Designing an antibody Fv against a CARDB domain-containing protein

The target is a CARDB domain-containing protein from Pseudomonadota, possibly a single domain of it: MASGRLGTAAPPADTDTTVYTVPADTVATLNVAVVNRGDDAATVRVAVTPDAAPADADWIEYDVVIPAGGGVLERSGIVAGPGERVIVRDDAGTCTYRIHGFEGSA

Its site spans strands, loops and a helical residue, mixing acidic side chains with arginines and hydrophobic patches. The binder starts as this Fv: VH: EVQLVESGGGLVQPGGSLRLSCAASGFTLSGYFMHWVRQAPGKGLEWVAYILEEYSTTYYADSVKGRFTISADTSKNTAYLQMNSLRAEDTAVYYCARALHKFGSILSGTYAFGYWGQGTLVTVSS VL: DIQMTQSPSSLSASVGDRVTITCRASQSTSTPLAWYQQKPGKAPKLLIYSDSKLQSGVPSRFSGSRSGTDFTLTISSLQPEDFATYYCQQKYAKRYTFGQGTKVEIK

This is the structural model for those sequences.
């Protein structure tokens, strides 16, 4: 059972990337923190999905514009069940994603 | 009916400047990615630049960055391409194009050019 | 940067033939691909978006598919109006890239 840092990533542009998968028999309460480290605005997507790839209904952020030069986004209070994945993407390839929170027994 | 009408093409000497216009009708341009795409005679398509006016977002191909500026005037529903320091290799038909879907919908991630103007010819020659 | 390599660069075919055009991306992305038709002296026309979805007004003999980094445009039974140049197009890291084109000519 973990709490604190659940996953981090700095993925390449336009690449759906799994940052965290909820362990078996586990429910996670988590936050997603994003920072844009680049010189251009970034459009950010965040999904929570039971599948290997997000379906249309799995996106919780879709092409949200984050300013250049340290622009930030935070989403909190996300509850995810066993096997669910947090998948992220930005068009610029300049964002850092951190998933943090608490894991409890399902 | 969505229409895009380019104008402003012509003959210009190397090092010169030219401003292209793309008059849009049938939609409000501010919510769509608006693009310029060019085609040199006998050659393929080359993307030049885009603007998403609503978010003041622009981006340029490396071949034109620093020389070309894309802009829009929402009161005239018109996009522009200011071309400076023109070179012979900039000779092409320049098309204005609109993204297939409005930005911010789940469909906006298609990245397709749904509507095109007729093109305007730019010739850079001594 | 992503490069889009189309093959073949040209082909000759007869009315009624099945025609297949392939576009390969130089690296994997999650970005959907579009196909365009262009006739001489005319602007390109969107045929297929999201790898396989037909644009409104495009005949059902056109189809698109994806397998990894390989994308295919198929014309099931070539018609006289289909002799044109075809381009694929993708987007990566804010840049838009077209394949070099495939010219479909009458045999």
């Amino acid at each position: 059972m973990a709490s604190g840092r659940l996953g981090t990533a700095a993925p390449p542009a336009d690449t759906d990337t799994t940052v965290y998968t909820v362990p078996a028999d586990t429910v996670a309460t988590l936050n997603v923190a994003v920072v844009n480290r680049g010189d251009d605005a970034a459009t950010v997507r965040v999904a929570v999905t039971p599948d290997a790839a997000p379906a249309d209904a799995d996106w919780i952020e879709y092409d949200v514009v984050i300013p250049a030069g340290g622009g930030v986004l935070e989403r909190s209070g996300i509850v995810a069940g066993p096997g669910e994945r947090v998948i992220v993407r930005d068009d610029a390839g300049t964002c850092t994603y951190r998933i943090h929170g608490f894991e409890g027994s399902a | 009916e969505v229409q895009l009408v380019e104008s402003g093409g012509g003959l210009v000497q190397p090092g010169g400047s030219l401003r292209l216009s793309c008059a849009a009708s049938g939609f409000t341009l501010s919510g769509y990615f608006m693009h310029w795409v060019r085609q040199a005679p006998g050659k393929g398509l080359e993307w030049v630049a885009y603007i998403l006016e609503e978010y003041s977002t622009t981006y340029y191909a490396d071949s034109v960055k620093g020389r070309f500026t894309i802009s829009a005037d929402t009161s005239k529903n018109t996009a522009y391409l200011q071309m400076n320091s023109l070179r012979a290799e900039d000779t092409a038909v320049y098309y204005c194009a609109r993204a297939l879907h409005k930005f911010g919908s789940i469909l906006s991630g298609t990245y397709a050019f749904g509507y095109w103007g007729q093109g305007t010819l730019v010739t850079v020659s001594s | 940067d992503i490069q889009m390599t189309q093959s073949p660069s040209s082909l000759s075919a007869s009315v009624g033939d099945r025609v297949t055009i392939t576009c390969r991306a130089s690296q994997s992305t999650s970005t959907p691909l579009a196909w365009y038709q262009q006739k001489p002296g005319k602007a390109p026309k969107l045929l297929i978006y999201s790898d396989s979805k037909l644009q409104s007004g495009v005949p059902s003999r056109f189809s698109g598919s994806r397998s990894g980094t390989d994308f295919t445009l198929t014309i099931s039974s070539l018609q006289p109006e289909d002799f044109a140049t075809y381009y694929c197009q993708q987007k990566y890291a804010k840049r838009y890239t077209f394949g070099q084109g495939t010219k479909v000519e009458i045999k």

Heavy-chain residues are marked HC and light-chain residues LC, each numbered sequentially; unmarked residues are the target's. All structures and outcomes here are computed, with no experimental check. Each variant is built on and compared with the template, the best design so far.

What do HC I106E and LC A93G do together? The isoleucine rests on D56, W59 and Y62, and the alanine's backbone hydrogen-bonds to D14. The variant ranks far worse, with no reliable placement on the target. Glutamate may suit that aromatic, acidic patch poorly, and glycine may loosen its loop.

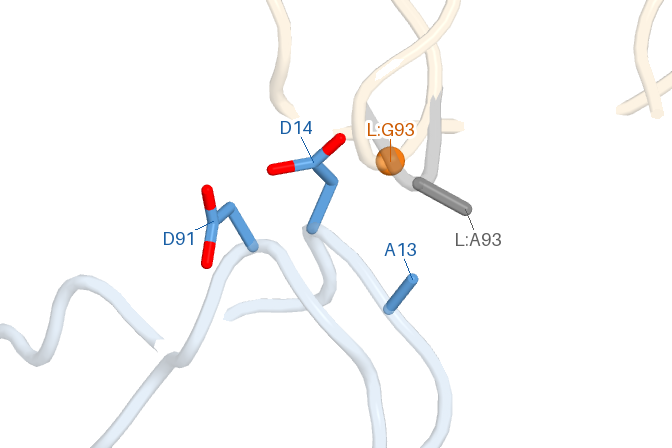
LC A93G near A13, D14 and D91, with the old side chain gray, the new one orange and target residues blue. Here and below, any dashes link polar atoms that lie close in one sampled model; the text goes by what most predictions agree on, which may be fewer bonds.

How about HC I106P with LC T31F? The isoleucine also makes a backbone hydrogen bond to Y62, while the threonine bonds to R89. This pair underperforms heavily in silico, leaving the pose uncertain. Proline lacks a backbone NH and phenylalanine a hydroxyl, so either could cost a bond.

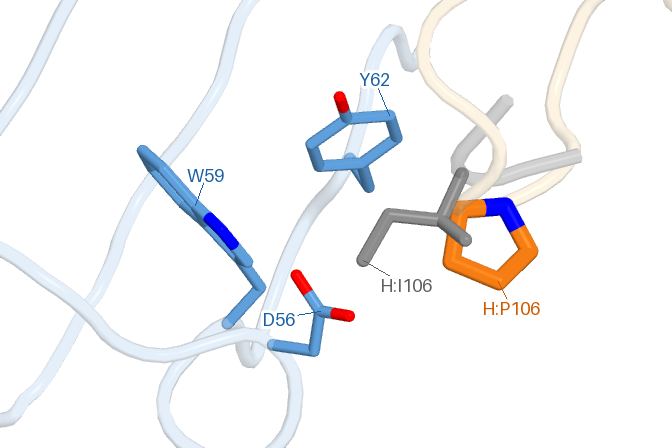
HC I106P near D56, W59 and Y62.

What follows from HC G109V and LC S30R? The glycine grazes R45 and Y62; the serine hydrogen-bonds with D14, D16 and R89, largely through backbone atoms. The result ranks far worse and has no dependable pose. Either larger side chain might crowd the interface.

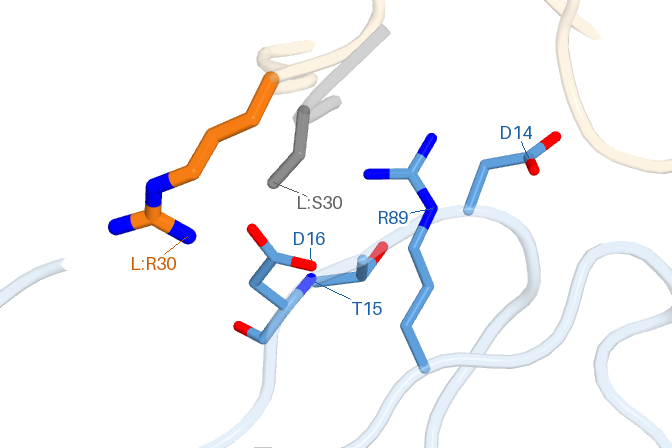
LC S30R near D14, T15, D16 and R89, with the variant overlaid on the earlier design's pose.

And LC S30Y alone, at that hydrogen-bonding serine? It underperforms by a wide margin, and its placement is unresolved. A rigid ring probably fits badly so close to the target's backbone.

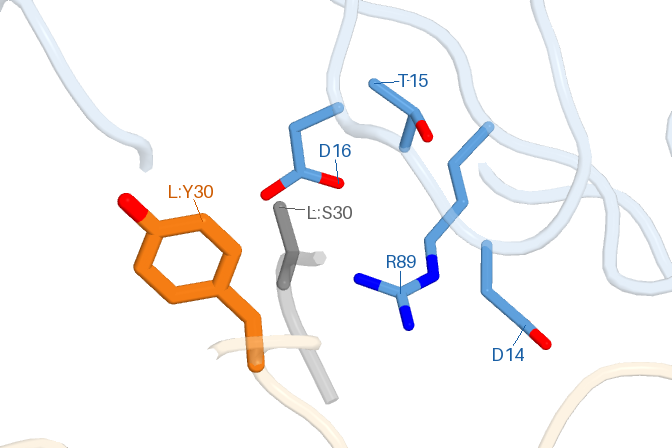
LC S30Y near D14, T15, D16 and R89.

What happens with HC F103Y and LC Y92W? The phenylalanine lies against T43, D63 and V65, and the tyrosine against A13. The variant ranks worse, without a trustworthy pose. Both rings may have little room to grow, though their effects cannot be separated.

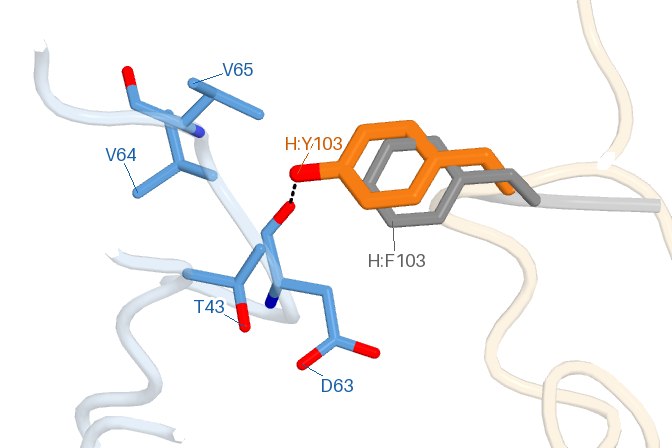
HC F103Y near T43, D63, V64 and V65.

How does LC S30R fare by itself, replacing the serine beside D14, D16 and R89? It underperforms, though less severely than with HC G109V. No clear pose emerges; repulsion from R89 is one possible cause.

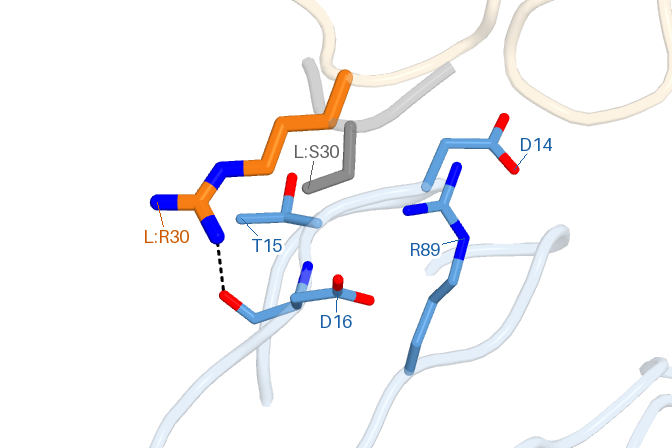
LC S30R near D14, T15, D16 and R89.

What does LC T31E make of the threonine's hydrogen bond to R89? This variant outperforms in silico and becomes the template. The glutamate forms a salt bridge with R89 and touches D14, which LC Y92 now also contacts while LC K91 loses its packing there. The new charge pair seems to outweigh having two acids close together.

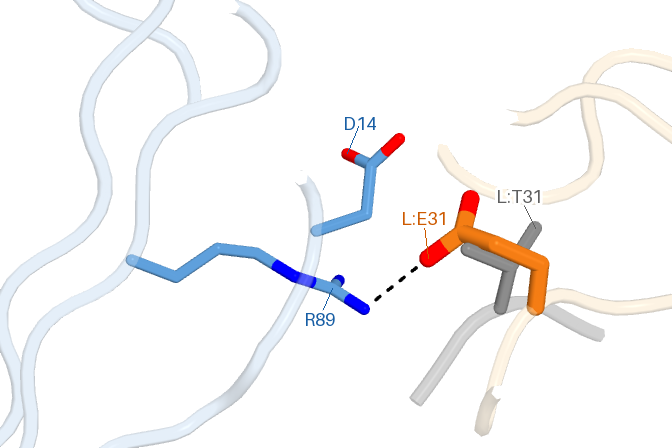
LC T31E near D14 and R89.

What comes of HC G104R with HC I106V? The glycine only brushes Y62, while the isoleucine covers D56, W59 and Y62. The pair ranks better, and both substitutions carry forward. The arginine hydrogen-bonds to Y62's backbone and lies against D63. The valine hardly reaches Y62, but HC L107 meets D56. Positive charge plausibly suits this acidic strand, though neither substitution is tested alone.

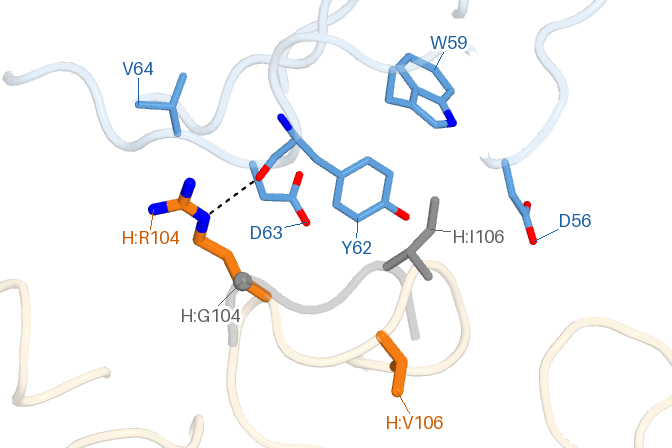
HC I106V and HC G104R near D56, W59, Y62, D63 and V64.

What about HC F33L, HC T57V and LC S30Q? The phenylalanine has no lasting target contact, the threonine skims A41, and the serine engages D14, T15 and D16. Together they outperform, and all three join the template. The leucine stays uninvolved, the valine settles against A41, and the glutamine keeps the contacts with D16 but not D14 or T15. Hydrophobic packing on A41 may help, and neutral, flexible glutamine may fit where arginine and tyrosine do not.

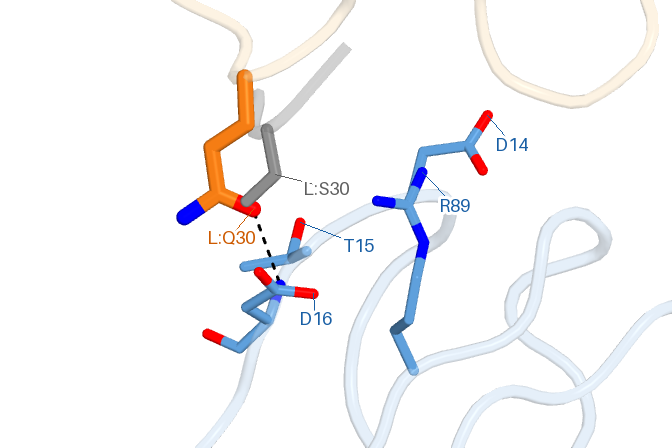
LC S30Q near D14, T15, D16 and R89.

How do HC Y55A, HC S105L and LC K91R combine? The tyrosine rests on V65, the serine just reaches Y62, and the lysine forms a salt bridge with D14. The variant ranks far worse. Alanine still touches V65, leucine finds no stable partner, and arginine keeps the bridge but sits near R45. LC Q30 loses its bond to D16. Reduced cover over V65 or charge repulsion could be responsible.

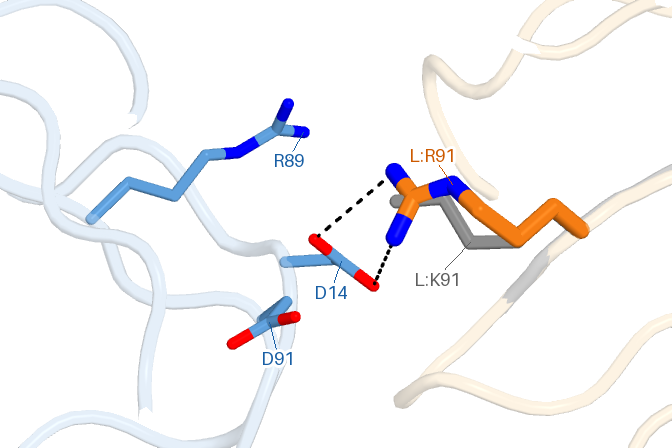
LC K91R near D14, R89 and D91.

What of HC S105G and LC Y92F, where the serine grazes Y62 and the tyrosine leans on D14? The ranking is about level, so the template stays. Glycine makes no lasting contact and phenylalanine still leans on D14, suggesting that neither hydroxyl matters much.

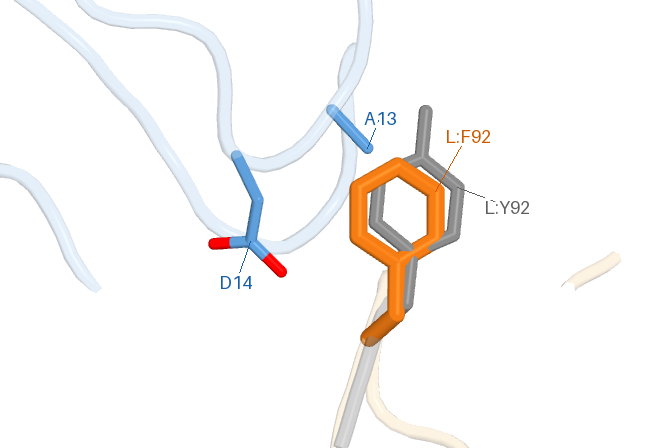
LC Y92F near A13 and D14.

What results from HC Y111F, LC K91R and LC K94H? The tyrosine now hydrogen-bonds to D63, and LC K91 pairs with D14. LC K94 pairs with D91, bonds to A41's backbone and touches D40 and A92. The trio underperforms sharply, with no reliable pose. Phenylalanine cannot make the hydroxyl's bond, and shorter, mostly neutral histidine probably cannot replace the salt bridge.

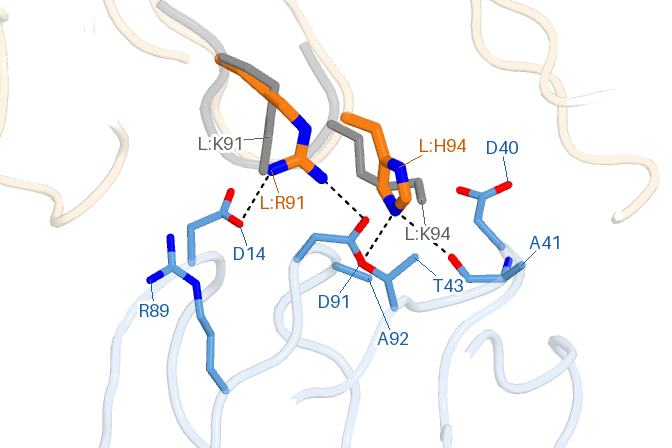
LC K94H and LC K91R near D14, D40, A41, T43, R89, D91 and A92.

Where do HC Y55H and LC A93F lead? The tyrosine contacts V65, and the alanine's backbone bonds to D14. This variant ranks far worse. Both contacts persist and the phenylalanine adds one with A13, so the contacts leave the drop unexplained.

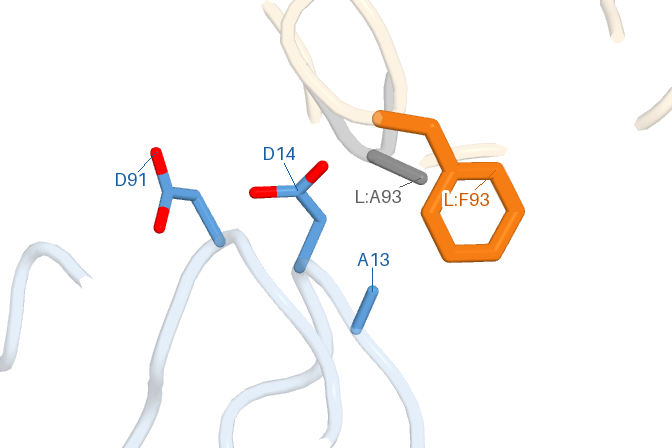
LC A93F near A13, D14 and D91.

How does the design take HC Y59L and HC F103R? The tyrosine lies on D40, and the phenylalanine on T43, D63 and V65. It underperforms badly. Leucine keeps the D40 contact, but arginine trades the ring's packing for a hydrogen bond to D63's backbone, and HC R104 leaves V64. That lost packing is a likely contributor.

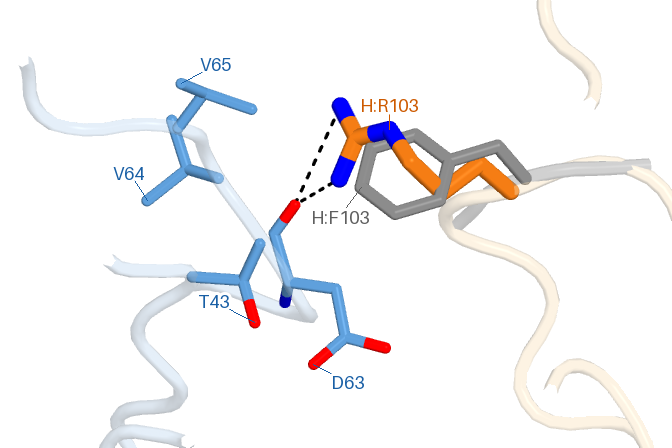
HC F103R near T43, D63, V64 and V65.

What does LC A93I do alone, given the alanine's backbone bond to D14? It ranks far worse. The bond survives, isoleucine touches A13 and LC Q30 gains a bond to R89, but HC Y59 comes off D40. The extra bulk may shift the Fv's seating.

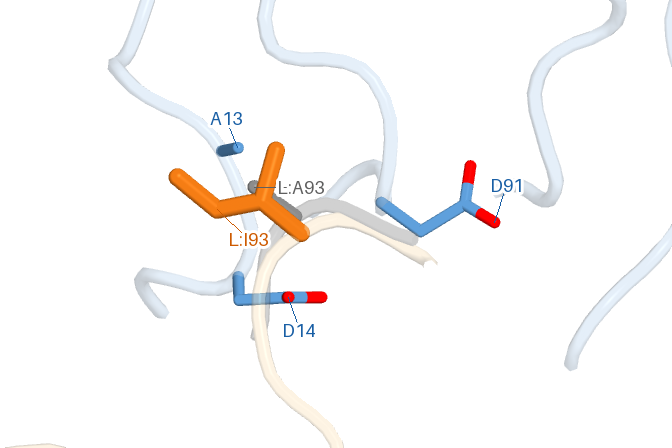
LC A93I near A13, D14 and D91.

And HC L52P, at a leucine that only skims V65? The variant falls far below the template in silico. Proline makes no stable target contact, and HC F103 loses D63. It may distort CDR-H2 and disturb the neighbouring loop.

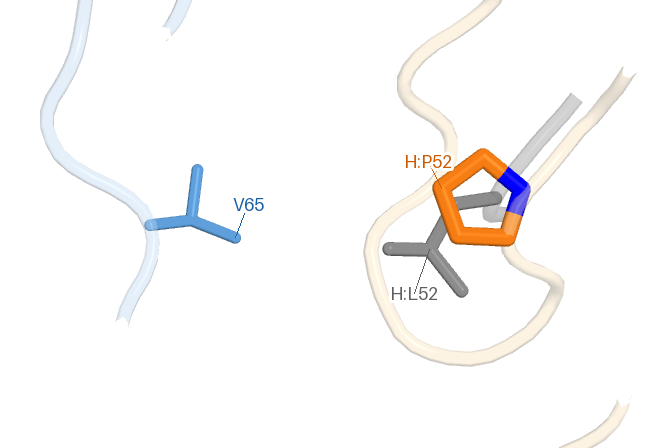
HC L52P near V65.

The best design carries HC F33L, HC T57V, HC G104R, HC I106V, LC S30Q and LC T31E. It ranks far better than the start, with a confidently predicted interface: VH: EVQLVESGGGLVQPGGSLRLSCAASGFTLSGYLMHWVRQAPGKGLEWVAYILEEYSVTYYADSVKGRFTISADTSKNTAYLQMNSLRAEDTAVYYCARALHKFRSVLSGTYAFGYWGQGTLVTVSS VL: DIQMTQSPSSLSASVGDRVTITCRASQSTQEPLAWYQQKPGKAPKLLIYSDSKLQSGVPSRFSGSRSGTDFTLTISSLQPEDFATYYCQQKYAKRYTFGQGTKVEIK

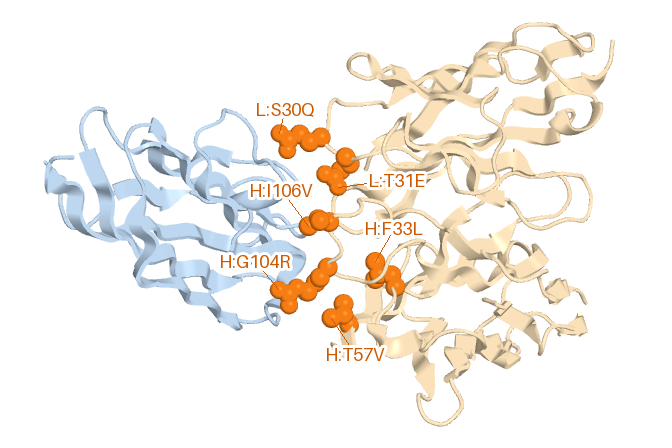
The final complex, with the target pale blue, the binder pale orange and side chains that differ from the start as orange spheres.

What does this target want from a binder? The predictions favor complementary charges: glutamate at LC 31 for R89, the one gain traced to a single substitution, and lysines at LC 91 and LC 94 for D14 and D91. Along the strand from Y62 to V65, they favor phenylalanine at HC 103, arginine at HC 104, a hydrophobic residue at HC 106, and tyrosines at HC 55 and HC 111. HC V57 and HC Y59 cover A41 and D40. These preferences mostly rest on combined substitutions, so they are less certain.

LC 30 appears to suit a neutral polar side chain, LC 92 tyrosine or phenylalanine, and LC 93 alanine. The clearest things to avoid are arginine or tyrosine at LC 30, bulk at LC 93 and proline at HC 52.